The starting design was a 63-residue minibinder that laid a four-stranded sheet against a helix of its target, a bacterial PepSY domain-containing protein. All structures and binding changes described here were computed, and none was checked by experiment.

Target sequence: MNYTDYAFGRFAADIAAVAQQYQLDLEGLEVELFTPGRQAIVVEAVGNQRFRVHINLEENRIIAVKQITPPLVKNAGEDPFAKYKSFMK

Starting binder sequence: PRLPDFRLLSARKLSEDEGVARYEFVFADPENPGEHLVATADIRRRGDMYRIRFRFRYVPIPQ

Predicted starting complex, target first:
Amino acid sequence: MNYTDYAFGRFAADIAAVAQQYQLDLEGLEVELFTPGRQAIVVEAVGNQRFRVHINLEENRIIAVKQITPPLVKNAGEDPFAKYKSFMK
Amino acid sequence: PRLPDFRLLSARKLSEDEGVARYEFVFADPENPGEHLVATADIRRRGDMYRIRFRFRYVPIPQ
Repeated sequence: MNYTDYAFGRFAADIAAVAQQYQLDLEGLEVELFTPGRQAIVVEAVGNQRFRVHINLEENRIIAVKQITPPLVKNAGEDPFAKYKSFMK
Repeated sequence: PRLPDFRLLSARKLSEDEGVARYEFVFADPENPGEHLVATADIRRRGDMYRIRFRFRYVPIPQ
């Protein structure tokens, strides 16, 4: 299912509202949007805070937000040490 | 209670290369009438998933 330009803009507005509600860093949000499950995982890159959001597909609106993990101070994805450990080959 | 609803003023596709689409969205924020909220979104599709990187900035409204 393709997400239209209008739908992406509507979703972006809802993501901004979530970021404002939880005081997230506005310049670093990564989102994995799963269309079959009508949900997304939102990650604040700086604090590594993670949220599960549920989306009404007909309205393209976020209808529920749940914080999954609290931020980790040092080992959020900005720690080079943590990155290197995750892909040791 | 919900935060004020950001109102979409414009949506532009800036580029599309190798499965990655970059968009710019501009919003009015009723709580900050002298500024727009500007979003850049990099959208990559992978099967039933979209991976999106959002960046948001407030930009003063020019006169």

The binder's fourth strand ran alongside a target strand, with Tyr50, Ile52, Phe54 and Phe56 making backbone hydrogen bonds to target Leu33, Val31, Leu29 and Leu26, respectively. Their side chains, with binder Phe25 and Phe27, covered a hydrophobic helix face that included target Phe8, Phe11, Ala12 and Ile15. Binder Tyr23 hydrogen-bonded to target Asp5 near one end of the helix, while Leu3 and Phe6, in the binder's N-terminal loop, lay around target Ala17 near the other.

## Mutant 1: positions 23, 54 and 56

When Tyr23Phe/Phe54Leu/Phe56Ala was introduced, binding was predicted to weaken relative to the starting design, which remained the incumbent, or best design so far. Without its hydroxyl, binder residue 23 lost the hydrogen bond to target Asp5. Binder Phe54 had touched target Phe11, Ala12, Ile15 and Val31, whereas leucine, in a shifted pose, met Ala16 and Leu26. Binder Ala56 reached only target Leu26. The smaller side chains probably left the hydrophobic face underfilled, although their effect could not be separated from that of the lost bond.

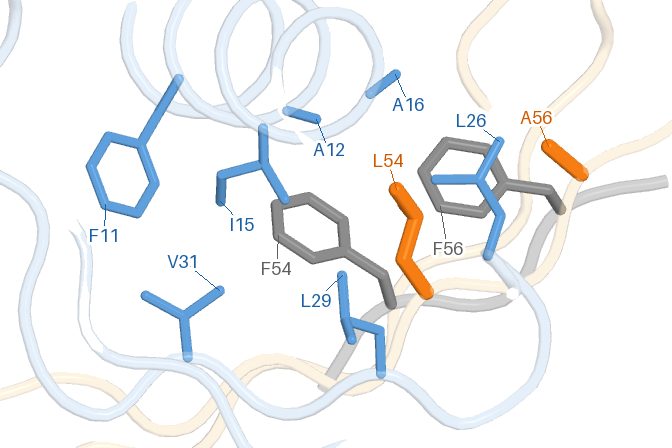
Phe54Leu/Phe56Ala near target Phe11, Ile15, Leu26 and Val31, with old side chains gray, new ones orange and target residues blue. These views use one predicted model apiece and draw its polar contacts as dashes; the description keeps to bonds found in a majority of the models.

## Mutant 2: positions 6, 23 and 50

For Phe6Gln/Tyr23His/Tyr50Trp, binding was expected to fall. Binder Gln6 gave up the phenylalanine's contacts with target Ala16, Ala17 and Gln20, and His23 only grazed target Asp5. Binder Trp50 kept target Phe8 and the backbone bond to Leu33, but lost the tyrosine's other packing and its hydrogen bond to the backbone of target Met1. Contact thinned at every mutated site, so any of them could have contributed.

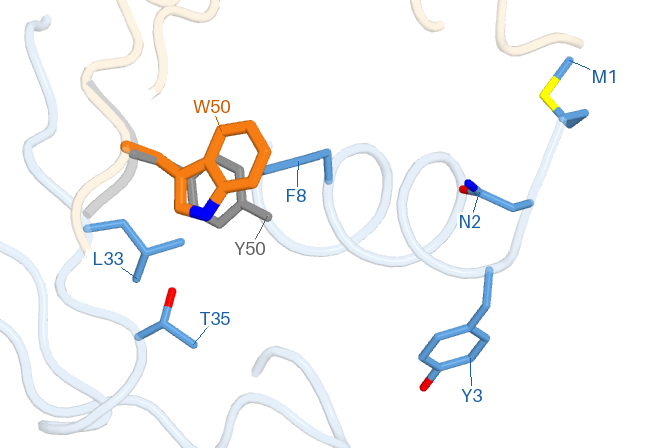
Tyr50Trp beside target Met1, Tyr3, Phe8, Leu33 and Thr35.

## Mutant 3: positions 54 and 57

The Phe54Gln/Arg57Gln mutant appeared, as modelled, to bind far less strongly than the incumbent. Binder Gln54 still met target Ala12 and Val31, but lost Phe11, Ile15 and the backbone bond to Leu29. Binder residue 57 merely brushed target Glu27 in either form. The likelier cause was therefore position 54, where a polar amide would be costly to bury among hydrophobic neighbors.

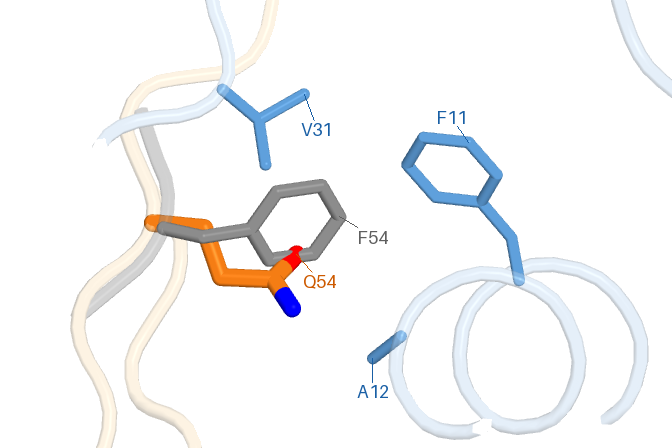
Phe54Gln with target Phe11, Ala12 and Val31, the old binder superimposed on the new pose.

## Mutant 4: positions 6, 15 and 27

The predicted effect of Phe6Met/Ser15Gly/Phe27Ile on binding was an improvement, and all three mutations were carried forward in a new incumbent. Binder Met6 kept target Ala16, Ala17 and Gln20 and added Ala13. Binder Ile27 held target Ala12 and Ala13 while releasing Gly9, and binder position 15 made no lasting contact before or after.

Elsewhere, binder Leu3 gained target Val18 and Ile62, and binder Asp29 replaced Tyr58 as the hydrogen-bond partner of target Gln20. Aliphatic side chains may have fitted this alanine-rich surface more closely than rigid rings, but no mutation was tested alone.

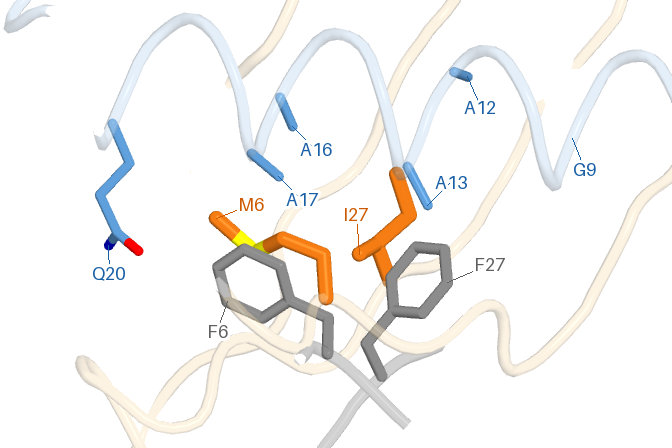
Phe6Met/Phe27Ile along target Gly9, Ala12, Ala13, Ala16, Ala17 and Gln20.

## Mutant 5: positions 6, 27 and 50

With Met6Phe/Ile27Phe/Tyr50Ile in the binder, predicted binding weakened sharply. The restored phenylalanines resumed their earlier contacts, and binder Leu3 lost target Val18 and Ile62. In the incumbent, Tyr50 lay against target Phe8, Phe34 and Pro36 and paired its backbone with target Leu33 and Phe34. Isoleucine kept target Phe8 and engaged Thr35, but that pairing disappeared and the binder moved. The decline plausibly combined the undoing of the previous gain with a disturbed fourth strand.

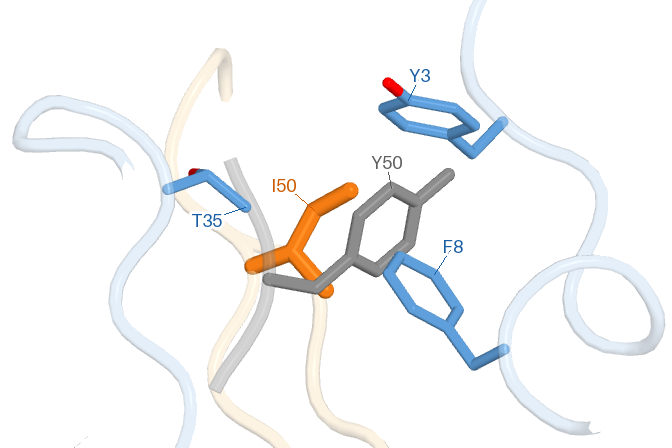
Tyr50Ile with target Tyr3, Phe8 and Thr35, the old binder superimposed on the new pose.

## Mutant 6: positions 49 and 50

For Met49Gln/Tyr50Ala, the expectation was a drop in binding. Binder residue 49 exchanged contact with target Leu33 for Phe34. Binder Ala50 retained the backbone bond to target Leu33 but none of the ring's packing. Strand pairing alone seemed insufficient to replace the tyrosine, though Gln49 may have shared responsibility.

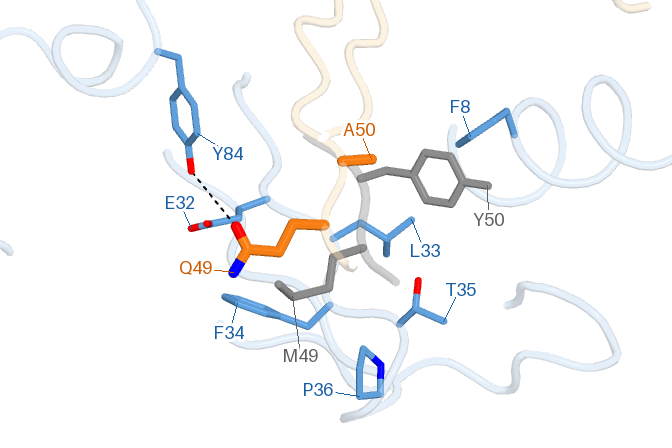
Met49Gln/Tyr50Ala near target Phe8, Leu33, Phe34 and Pro36.

## Mutant 7: positions 17 and 18

The Asp17Val/Glu18Gly mutant was computed to bind less strongly than the incumbent. Neither binder position had a persistent target contact before or after, so the contacts did not explain the result. Removing two negative charges or loosening the loop after the first strand might have acted indirectly.

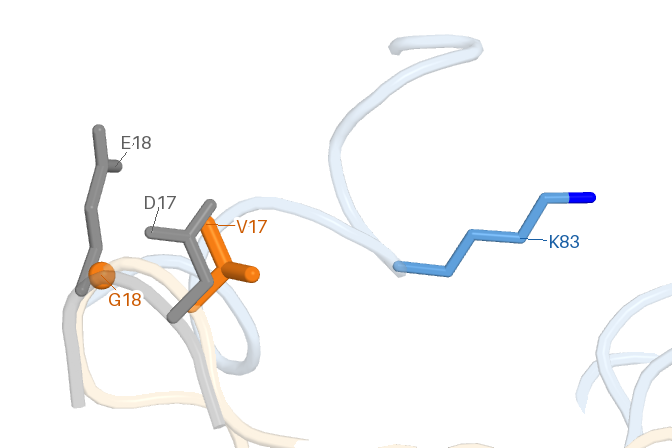
Asp17Val/Glu18Gly shown with target Lys83.

## Mutant 8: positions 8, 23 and 46

Judged against the incumbent, Leu8Tyr/Tyr23Lys/Arg46Asp reduced predicted binding. Binder Tyr8 touched target Tyr6 and Gly9 as leucine had, and binder residue 46 stayed off the interface. Binder Lys23 replaced the hydrogen bond to target Asp5 with a salt bridge but lost Phe8, while binder Phe25 lost target Ala12. An ion pair competes with water, and this one may not have repaid the lost hydrophobic contact.

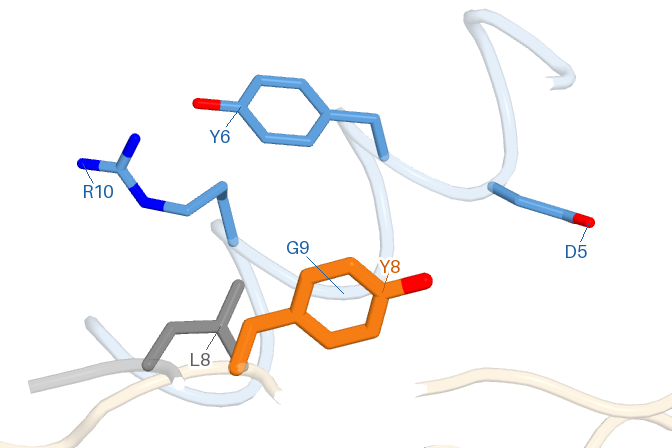
Leu8Tyr beside target Asp5, Tyr6, Gly9 and Arg10.

## Mutant 9: positions 2 and 6

When Arg2Pro/Met6Thr was introduced, modelled binding weakened. Binder Arg2 had only skimmed target Gln21, so proline removed little direct contact. Binder Thr6, however, lost the whole patch of target Ala13, Ala16, Ala17 and Gln20. Together with the earlier glutamine, this suggested that position 6 needed both reach and hydrophobicity.

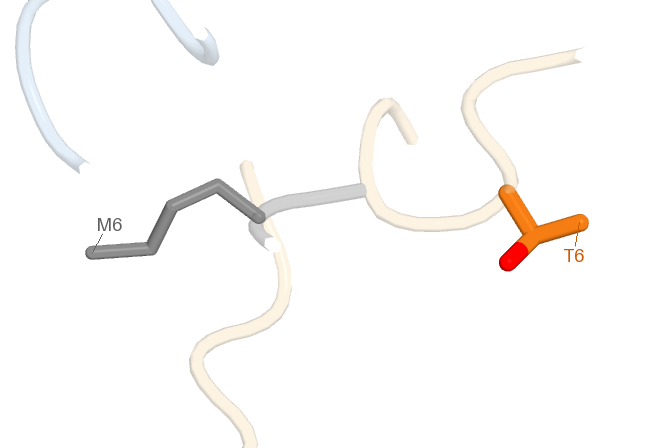
Met6Thr, with the old binder superimposed on the new pose and no target residue drawn.

## Mutant 10: positions 3 and 43

For Leu3Gln/Ile43Gln, binding was expected to decline. Binder Leu3 had nestled against target Ala17, Val18 and Ile62, whereas glutamine scarcely reached Ala17. Binder Gln43 still touched target Phe8, but binder Pro4 lost target Ala17 and binder Ile52 lost target Phe11. Both mutations put amides where the target offered nonpolar surface, a likely mismatch.

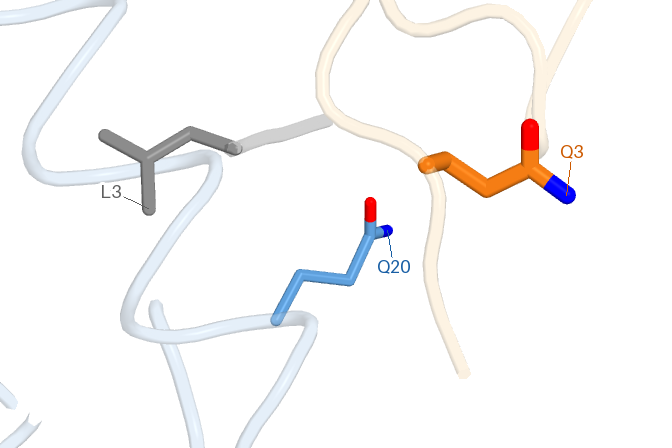
Leu3Gln with target Gln20, the old binder superimposed on the new pose.

## Mutant 11: positions 44 and 55

The Arg44Trp/Arg55Lys mutant seemed, in the prediction, to bind much less strongly than the incumbent. Binder residue 44 had no stable target contact in either form, and Lys55 lost the arginine's contact with target Glu27. The binder also changed position, and target Leu29 lost both its backbone bond to binder Phe54 and its packing with binder Phe56. The small local change hardly explained so large an effect, which may have arisen from the disrupted strand pairing.

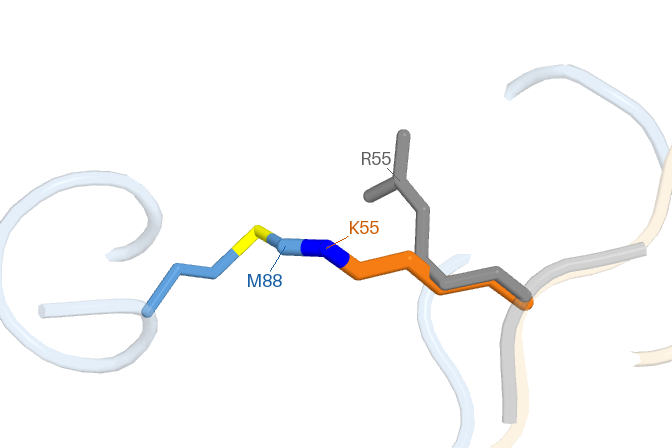
Arg55Lys with target Met88, the old binder superimposed on the new pose.

## Mutant 12: positions 11, 25 and 44

The computed effect of Ala11Ile/Phe25Asn/Arg44Phe was a large reduction in binding. The mutant could not be placed reliably on the target, so its contacts were unknown. In the incumbent, Ala11 touched target Asp5, Arg44 lay outside the interface, and Phe25 covered target Phe8, Gly9 and Ala12. Glycine and alanine leave room for a ring to lie close against a helix, and a small polar asparagine would probably fill that space poorly.

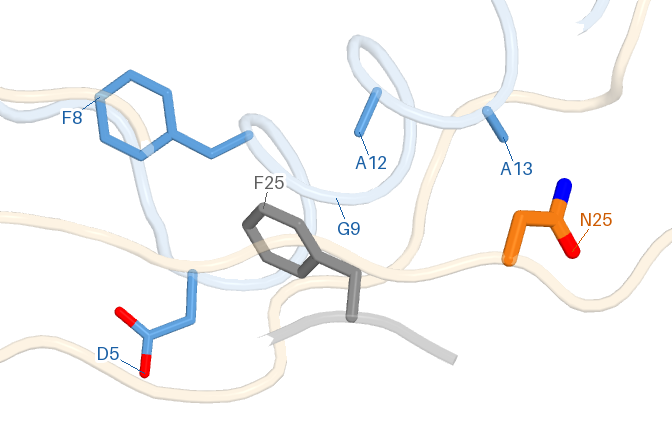
Phe25Asn near target Phe8, Gly9 and Ala12, the mutant superimposed on the incumbent's pose.

## Mutant 13: positions 6, 37 and 54

With Met6Ser/Leu37Thr/Phe54Trp introduced, binding was predicted to weaken greatly. Again no trustworthy arrangement emerged, leaving only the old contacts as a guide. Binder Leu37 had made glancing contact with target Ala16, whereas binder Met6 and Phe54 had been closely packed. Serine probably lacked the reach of methionine, and tryptophan may have overfilled the space among target Phe11, Ala12, Ile15 and Val31.

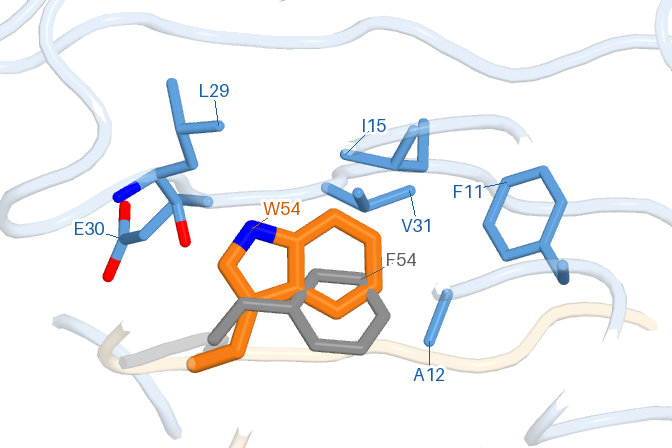
Phe54Trp among target Phe11, Ala12, Ile15 and Val31, the mutant superimposed on the incumbent's pose.

## Mutant 14: positions 4 and 55

For Pro4Gly/Arg55Lys, predicted binding fell. Binder Pro4 had rested on target Ala17 and Gln20, and glycine held neither, perhaps because it both removed the ring and loosened the loop. Binder Lys55 only brushed target Leu26 and Glu27. Arg55Lys had now appeared in two unfavorable mutants, but never alone, so its own cost remained uncertain.

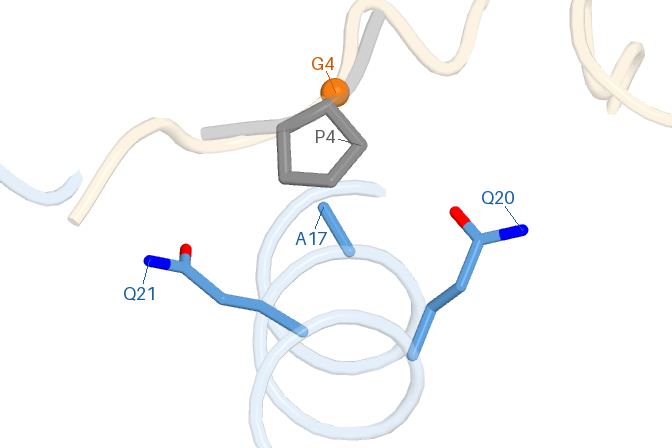
Pro4Gly beside target Ala17, Gln20 and Gln21.

## Mutant 15: positions 1 and 56

The Pro1Ser/Phe56Met mutant was predicted to bind more strongly than the incumbent, and replaced it. Binder Ser1 formed a hydrogen bond to target Gln21 where proline had made no lasting contact. Binder Met56 kept target Ile15, Ala16 and Leu26 and gave up Leu29. It also recovered the backbone bond to target Leu26 seen in the starting design. Flexible methionine may have let the strand settle while supplying bulk that alanine had lacked, though either mutation could have produced the gain.

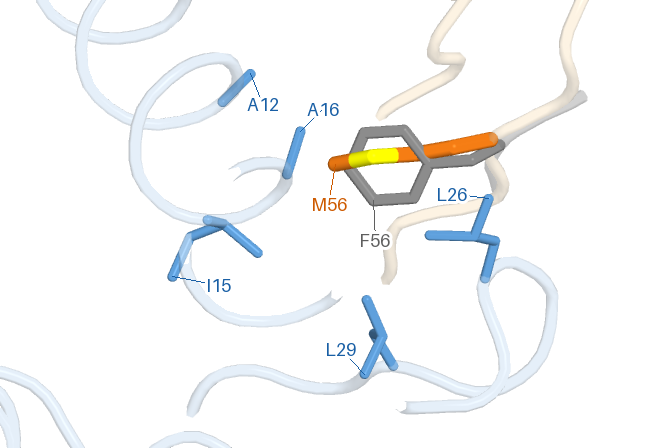
Phe56Met among target Ala12, Ile15, Ala16, Leu26 and Leu29.

## Mutant 16: positions 25 and 54

Against the new incumbent, the effect of Phe25Gly/Phe54Tyr was a reduction in modelled binding. Binder Gly25 lost target Gly9 and Ala12 and hardly reached Phe8. Binder Tyr54 hydrogen-bonded to the backbone of target Ala7 and kept most of the old contacts, but lost Phe11. Binder Leu8, Tyr23 and Tyr50 also lost some packing. The new bond apparently could not offset these losses, and both mutations were discarded.

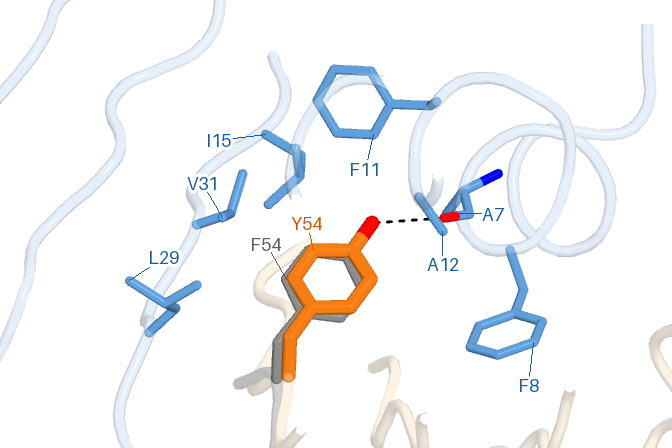
Phe54Tyr near target Ala7, Phe11, Ala12, Ile15 and Val31.

## The final design

The best design was mutant 15, which carried Pro1Ser/Phe6Met/Ser15Gly/Phe27Ile/Phe56Met. It was predicted to bind far better than the starting design, and its interface was modelled with confidence.

Final binder sequence: SRLPDMRLLSARKLGEDEGVARYEFVIADPENPGEHLVATADIRRRGDMYRIRFRMRYVPIPQ

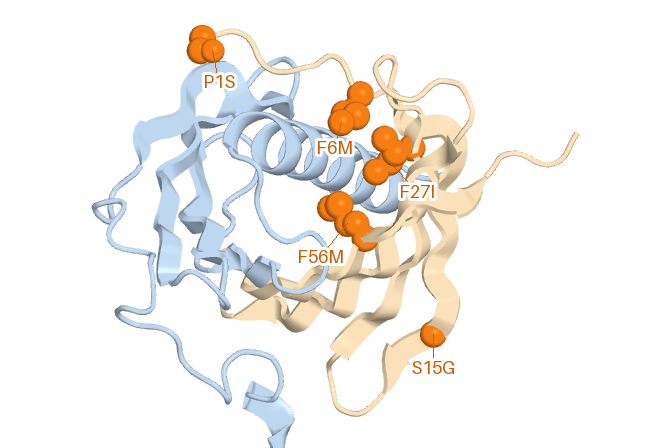
The final complex, with the target pale blue, the binder pale orange and side chains that differ from the start as orange spheres.

## What the target wanted from a binder

The predictions favored a binder that paired its fourth strand with the target's backbone from Leu26 to Phe34 and covered the adjacent helix with hydrophobic side chains. Aromatic binder residues were preferred around the first half of that helix: Phe54 against target Phe11 and Ile15, Phe25 over target Gly9, Tyr50 beside target Phe8, and Tyr23 spanning target Asp5 and Phe8. Binder Ile43 and Ile52 completed this core.

Farther along, around target Ala13, Ala16 and Ala17, the predictions favored nonaromatic hydrophobic residues, namely binder Leu3, Pro4, Met6, Ile27 and Met56. Polar contacts bordered this surface, with binder Ser1 and Asp29 bonding to target Gln21 and Gln20, and binder Arg51 and Arg53 forming salt bridges with target Glu30.

The changes to avoid, by these predictions, were small or polar replacements at the packing positions, substitutions of binder Tyr50 or Phe54 even by larger rings, and trades of hydrophobic contact for a new polar bond. Positions outside the interface were not automatically safe to change. Because every mutant combined mutations, these preferences remained inferences from the series as a whole.